Interviewer: How does a nanobody grip a surface of small side chains and exposed backbone, bordered by polar loops? That is the problem at this site on a bacterial HicB-like antitoxin domain protein.

The target sequence is: MRYLVVIEKGSDNYSAYLPDVPGCVAAGRTPEETLQLLAEALELHLEGLKEDGLPIPTPTSVANYIEIEHVSAG

The starting nanobody is: QLQLVESGGGLVQAGGSLRLSCTASGSTALMGWFRQGPGKEREFVAVINVNIGHTYYVDSVKGRFTISRDNAKNTLYLQMNSLKSEDTAVYYCAAISAEDYSRFYWGKGTRVTVSS

In silico complex, binder last:
Amino acid sequence: MRYLVVIEKGSDNYSAYLPDVPGCVAAGRTPEETLQLLAEALELHLEGLKEDGLPIPTPTSVANYIEIEHVSAG
Amino acid sequence: QLQLVESGGGLVQAGGSLRLSCTASGSTALMGWFRQGPGKEREFVAVINVNIGHTYYVDSVKGRFTISRDNAKNTLYLQMNSLKSEDTAVYYCAAISAEDYSRFYWGKGTRVTVSS
């Protein structure tokens, strides 16, 4: 089972979230560290849902890119 | 050791508004609000990425709640409008420190009660 991850670059760090798992977030110094921390947070989150007898969220999100023509760079 | 101090909770009638504040004692990478209603598990409300300002909300509060941050004061806000009885909860500030990304830090919470 795979969930989509969105990683956002900031000025000094990275952050990440999962569109299909609200509230599961992480931050880190690199994209790789951020993804590792998010994976750890996700495992704990899903285990908690299982222990409570709650449904595991179904992955439904996908990502894509849209190519556009050159725009003014400002 | 990051410390988070919430304020602004109280009793309000349905349809009313409250603004919660949370001041952080150190640098943060992410800040957010969670809440725990009577007899319920803690649930996600909203989060803001400190550096780029991206915000994300649970569906049940979209259009009614606004998360924001004052960078100079290192203070997180939650503006809550059009409050409903189901918004009654203890609201917790949460953050990831920019110095220790492995842990969530939590405030002690501020109580919001919405009467009908």

Designer: It has to cover nonpolar atoms while leaving polar groups with hydrogen-bond partners. All structures and outcomes here come from computation, not measurement, and real binding may differ. Each candidate is made from the parent sequence, the best design so far, and compared with it. Numbering runs sequentially along each chain, not by an antibody scheme.

Interviewer: Binder N51 hydrogen-bonds to target N13. What does N51E do?

Designer: It ranks about level, so the parent sequence stays. Glutamate meets target G10 and S11, bonding to the serine's side chain and backbone. One polar attachment apparently substitutes for another.

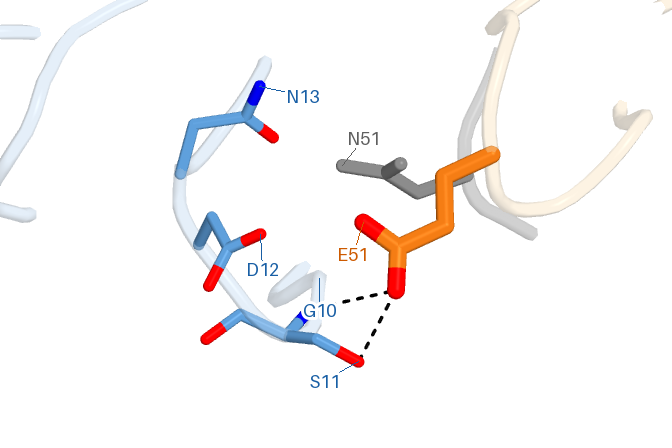
N51E beside target G10 to N13, with the old side chain gray, the new one orange and target residues blue. Here and below, any dashes link polar atoms that lie close in one sampled model; some don't hold up in repeat predictions, and the text doesn't count them.

Interviewer: Binder A29 only grazes target N13 and A27. What about A29L?

Designer: That is a large predicted loss. The nanobody can no longer be placed reliably on the target, so no contacts explain it, though leucine's shape may fit poorly here.

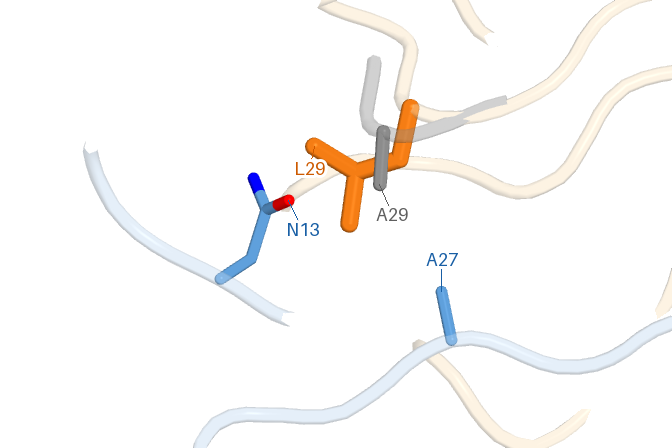
A29L near target N13 and A27.

Interviewer: Next come I96R and F104I together. Binder I96 rests against target V25 and A26, while F104 just brushes that valine.

Designer: The candidate ranks far worse, and its placement is uncertain. A charge against nonpolar side chains could be costly, but neither mutation is isolated.

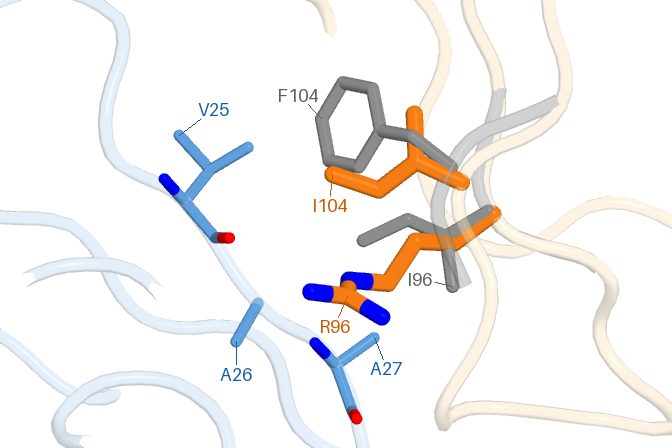
I96R and F104I laid onto the parent's pose, beside target V25, A26 and A27.

Interviewer: Binder L30 lies against target S15, V25 and A26. How does L30W fare?

Designer: The modelled interaction gets much stronger, and this becomes the parent sequence. Tryptophan still covers target S15 and V25 and adds a hydrogen bond to the A26 backbone. Its indole offers both a broad face and an NH donor, which probably suits an exposed strand.

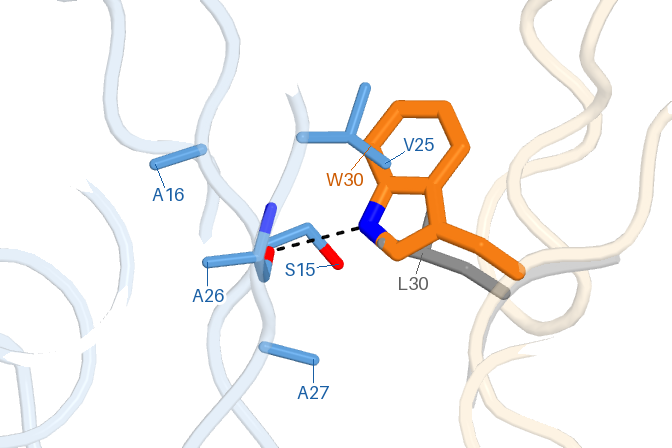
L30W with target S15, V25 and A26.

Interviewer: And N51Y, replacing the asparagine that bonds to target N13?

Designer: It scores far below the parent sequence. Tyrosine touches target N13, but the hydrogen bond is gone. A bulky ring may be awkward against this polar loop.

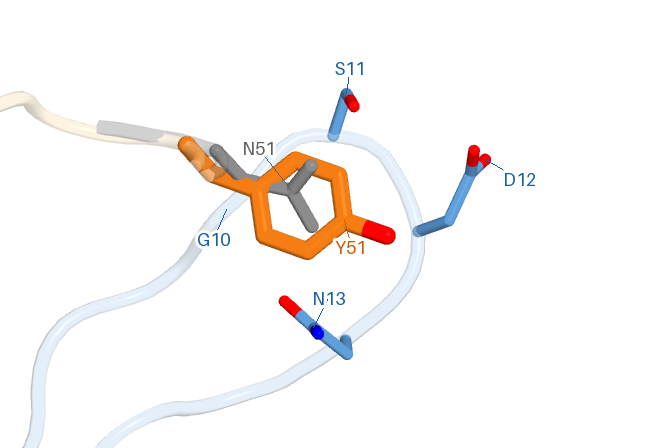
N51Y beside the target loop from G10 to N13.

Interviewer: Binder I96 now contacts just target V25. What happens with I96P?

Designer: The predicted effect is strongly negative, with no dependable arrangement of the complex. Proline restricts the backbone and removes its NH, so it may distort this part of the binder.

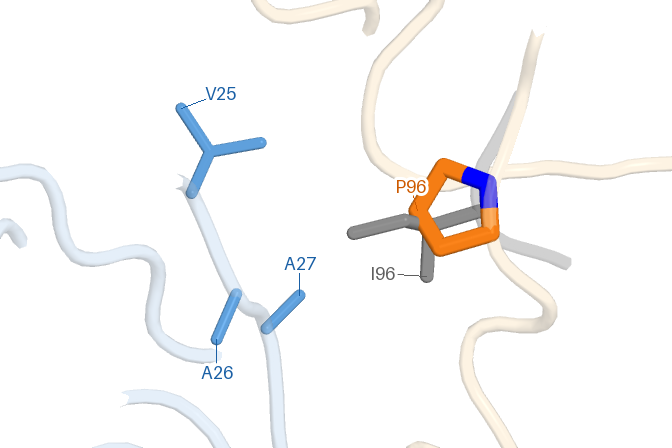
I96P laid onto the parent's pose, near target V25, A26 and A27.

Interviewer: Take A29D with Y101M. Binder A29 skims target N13 and A27, and Y101 lies across target N13, A27, G28 and R29.

Designer: The pair ranks far worse, leaving the binding geometry unresolved. Burying a carboxylate or losing the broad ring could each be responsible.

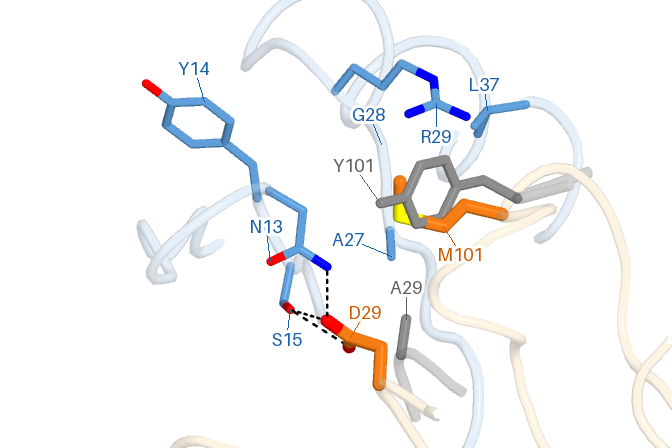
A29D and Y101M with target N13, A27, G28 and R29.

Interviewer: What of V47W with N51D? Binder V47 hardly reaches target V25, and N51 has its bond to target N13.

Designer: This is a predicted gain, and both mutations carry forward. W47 covers target G23 and V25 and bonds to the G23 backbone, while D51 sits against target G10. The indole plausibly fills space that valine leaves open, though this candidate cannot separate the two changes.

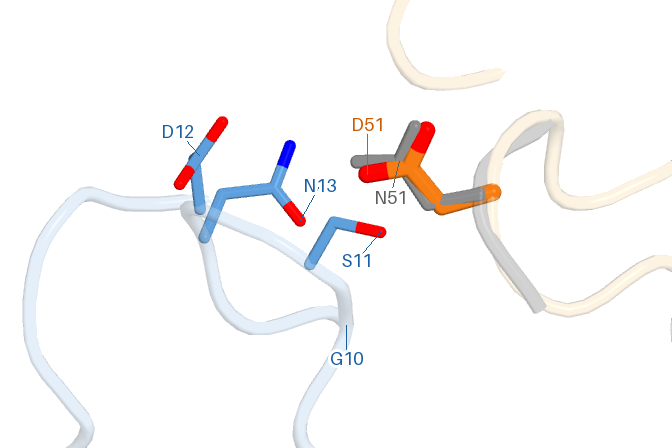
N51D beside target G10, S11, D12 and N13.

Interviewer: Binder W30 covers target S15 and V25 and bonds to the A26 backbone. What does reverting it, W30L, do in this setting?

Designer: The modelled interaction gets weaker. Leucine touches all three residues but cannot make that hydrogen bond. Nearby contacts also shift, but the missing donor is a likely cause.

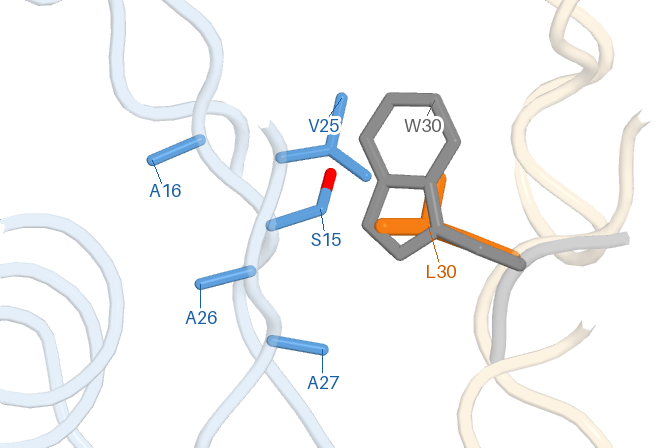
W30L against target S15, V25 and A26.

Interviewer: Now A29F with N49H. Binder A29 lightly touches target N13 and A27, and N49 hydrogen-bonds to target S15.

Designer: Together they bring a large predicted loss. Phenylalanine presses against target N13 and A27, histidine keeps the bond to S15, and binder I52 loses target G10. Those contacts hardly explain the size of the drop, and either mutation could cause it.

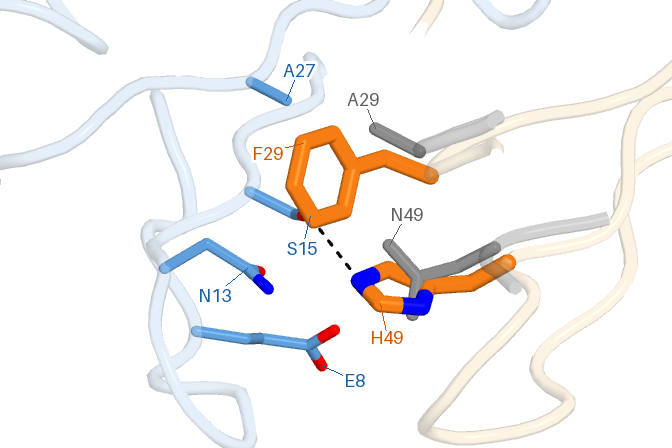
A29F and N49H with target E8, N13, S15 and A27.

Interviewer: Binder I52 sits against target E8 and G10. How does I52Y compare?

Designer: It ranks worse. Tyrosine contacts target E8 and K9 and bonds to the K9 backbone, but leaves G10. The new bond may not repay the loss of isoleucine's compact fit.

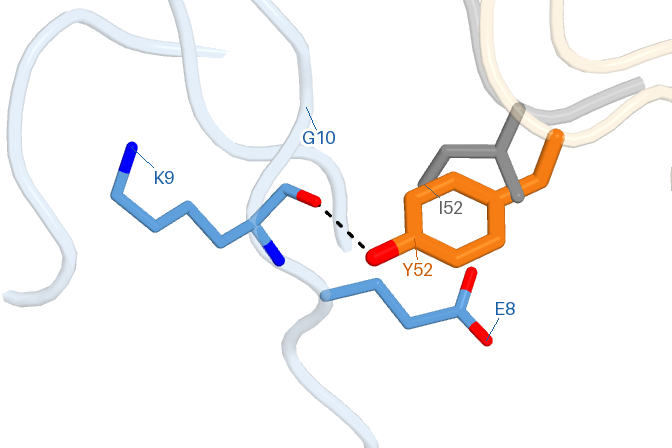
I52Y beside target E8, K9 and G10.

Interviewer: What about I96W, at the binder's contact with target V25?

Designer: That scores far below the parent sequence. Tryptophan reaches target V25, A26, A27 and L37 and bonds to the A27 backbone, but binder W47 loses both its bond and its packing with target G23. The larger ring may shift the nanobody, gaining locally at a cost elsewhere.

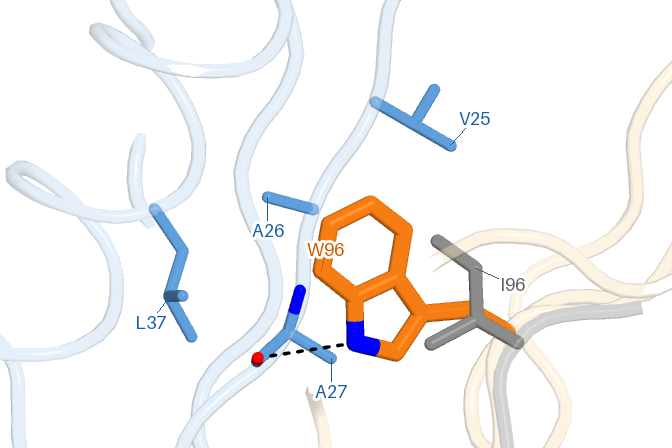
I96W with target V25, A26, A27 and L37.

Interviewer: And W30V, replacing the ring that covers target S15 and V25 and bonds to A26?

Designer: The predicted effect is negative. Valine makes only glancing contact with the target strands, and binder W47 again loses target G23. The side chain seems too short to hold the same arrangement.

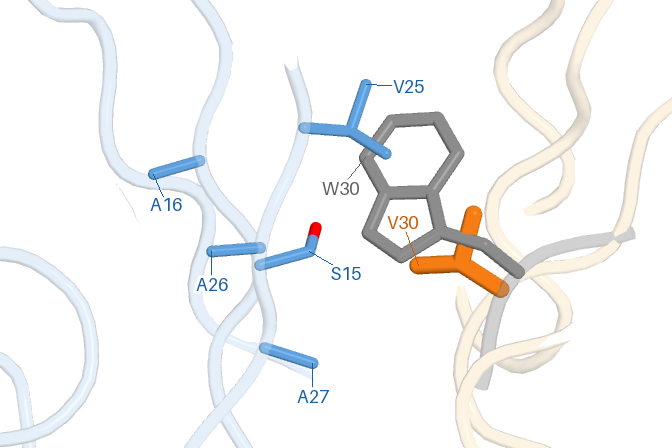
W30V near target S15, V25, A26 and A27.

Interviewer: Binder A29 still has its faint contact with target N13 and A27. What does A29I give?

Designer: The ranking is essentially unchanged, so alanine stays. Isoleucine fits more closely against both residues, while binder I52 loses target G10, perhaps an even trade. Size alone therefore seems not to explain the leucine result, although that candidate has a different parent sequence.

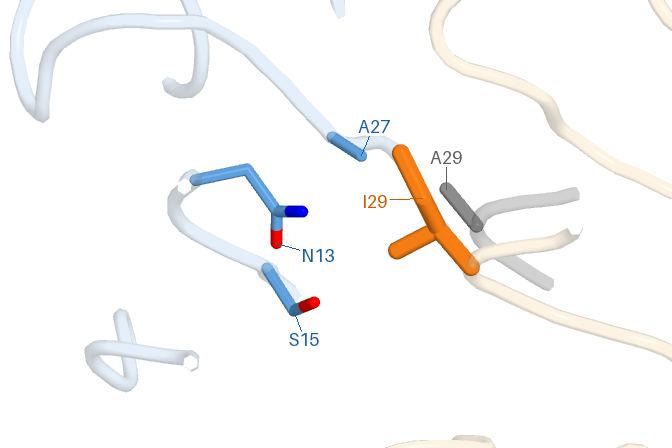
A29I with target N13, S15 and A27.

Interviewer: Binder W47 covers target G23 and V25 and bonds to the G23 backbone. What about W47F?

Designer: It comes out as a predicted loss. Phenylalanine keeps both packing contacts but has no side-chain donor, which suggests that the indole's hydrogen bond matters.

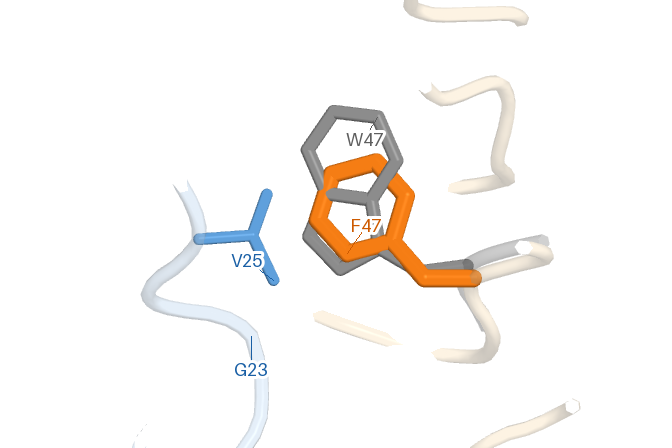
W47F beside target G23 and V25.

Interviewer: How does W30S fare, where tryptophan meets target S15, V25 and the A26 backbone?

Designer: It ranks far worse, and no trustworthy complex emerges. Serine can donate a hydrogen bond, but probably lacks the reach and nonpolar surface needed here.

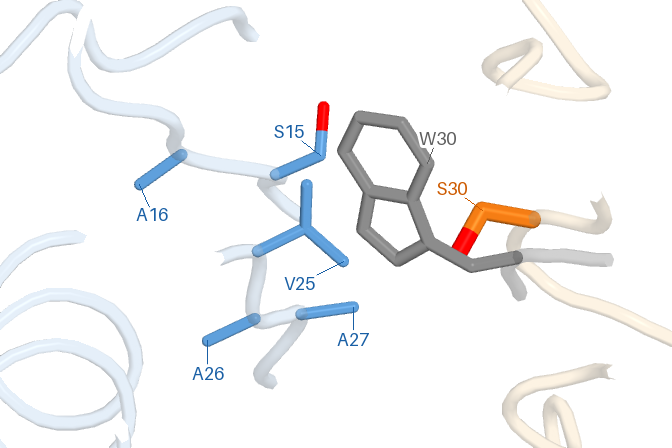
W30S near target S15, V25 and A26.

Interviewer: In the current parent sequence, binder Y56 leans on target Y17. What follows from Y56I?

Designer: The modelled interaction gets stronger, and the mutation is kept. Isoleucine contacts both target Y17 and P22, and binder H54 now also settles against Y17. A smaller, branched side chain may let these neighbours fit together more closely.

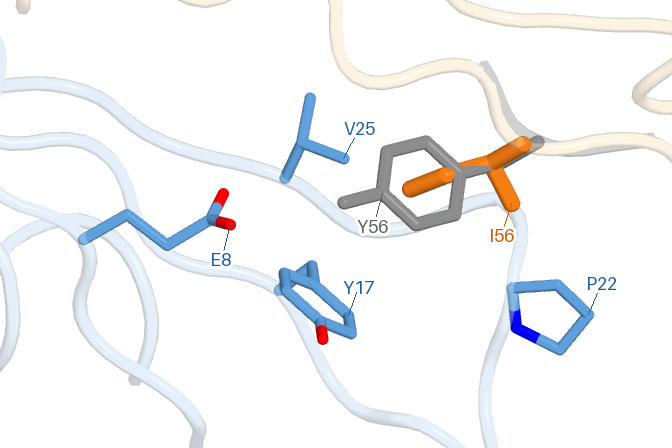
Y56I with target E8, Y17, P22 and V25.

Interviewer: Consider A29F with I96S. Binder A29 grazes target N13 and A27, while I96 rests on target V25.

Designer: The predicted effect is strongly negative. Phenylalanine contacts target N13 and A27, but serine finds no stable partner. Binder Y101 loses its packing and hydrogen bond with target N13, and binder I52 loses target G10. Crowding and lost nonpolar cover may both contribute.

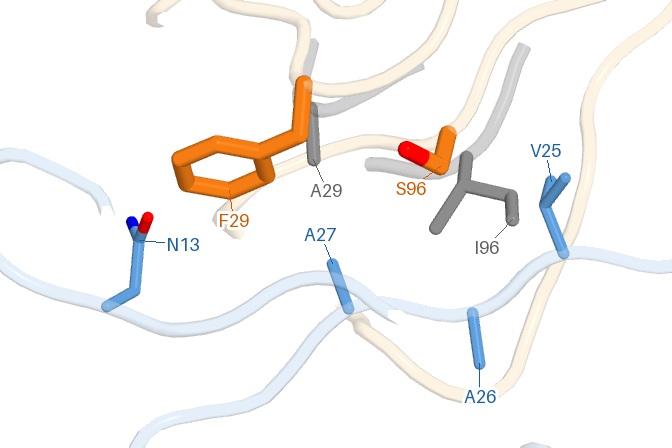
A29F and I96S with target N13, V25, A26 and A27.

Interviewer: Binder D51 now bonds to the side chain and backbone of target S11. What does D51N do?

Designer: It scores about even, so aspartate stays. Asparagine bonds to target D12 and N13 instead. The charge appears dispensable, which points to V47W as the likelier source of the earlier paired gain.

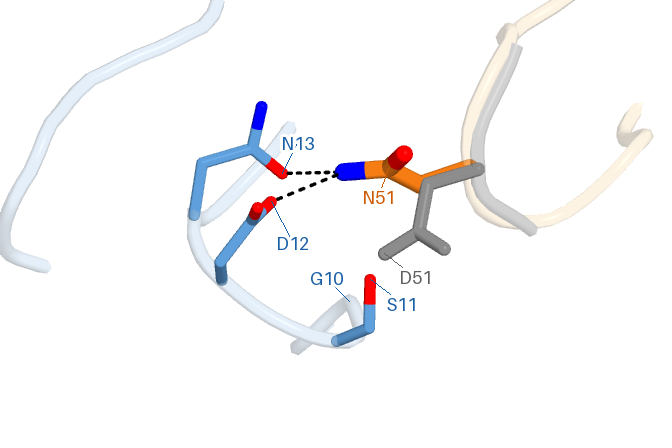
D51N beside target S11, D12 and N13.

Interviewer: Which design ranks best overall?

Designer: The one carrying L30W, V47W, N51D and Y56I. It scores far above the start, and its interface is predicted with confidence.

Its sequence is: QLQLVESGGGLVQAGGSLRLSCTASGSTAWMGWFRQGPGKEREFVAWINVDIGHTIYVDSVKGRFTISRDNAKNTLYLQMNSLKSEDTAVYYCAAISAEDYSRFYWGKGTRVTVSS

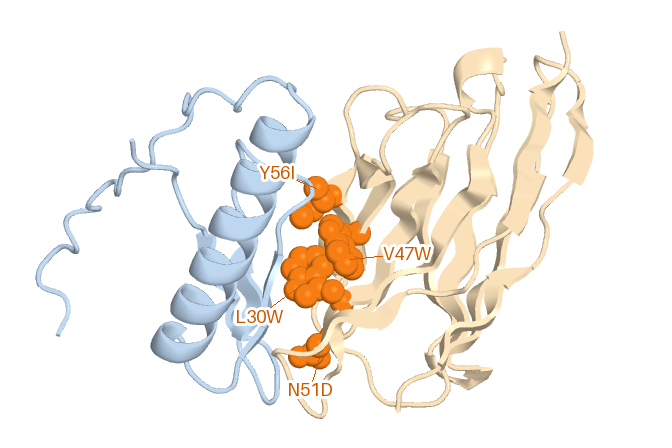
The whole final complex, with the target pale blue, the binder pale orange and side chains that differ from the start as orange spheres.

Interviewer: So what does this target want from a binder?

Designer: The predictions favor tryptophans at binder positions 30 and 47. Both cover target V25 and bond to exposed backbone, at A26 and G23 respectively, and the smaller replacements rank worse. Around them, isoleucine is favored at binder 96 against target V25, at 56 against target Y17 and P22, and at 52 against target E8 and G10. Binder position 51 accepts asparagine, aspartate or glutamate, each able to bond to the target's polar loop.

The modelled interface also keeps binder F44 on target P22 and G23, N49 bonded to target S15, H54 bonded to target E8, and Y101 across target N13 and A27 to R29, though no candidate isolates their contributions.

The predictions argue against tyrosine at binder 51 or 52, proline or tryptophan at 96, and leucine at 29, where alanine suffices and isoleucine is tolerated. Aspartate or phenylalanine at 29 and arginine or serine at 96 are suspect, but only from paired mutations. Above all, they favor added contact that leaves the two tryptophans' backbone bonds intact.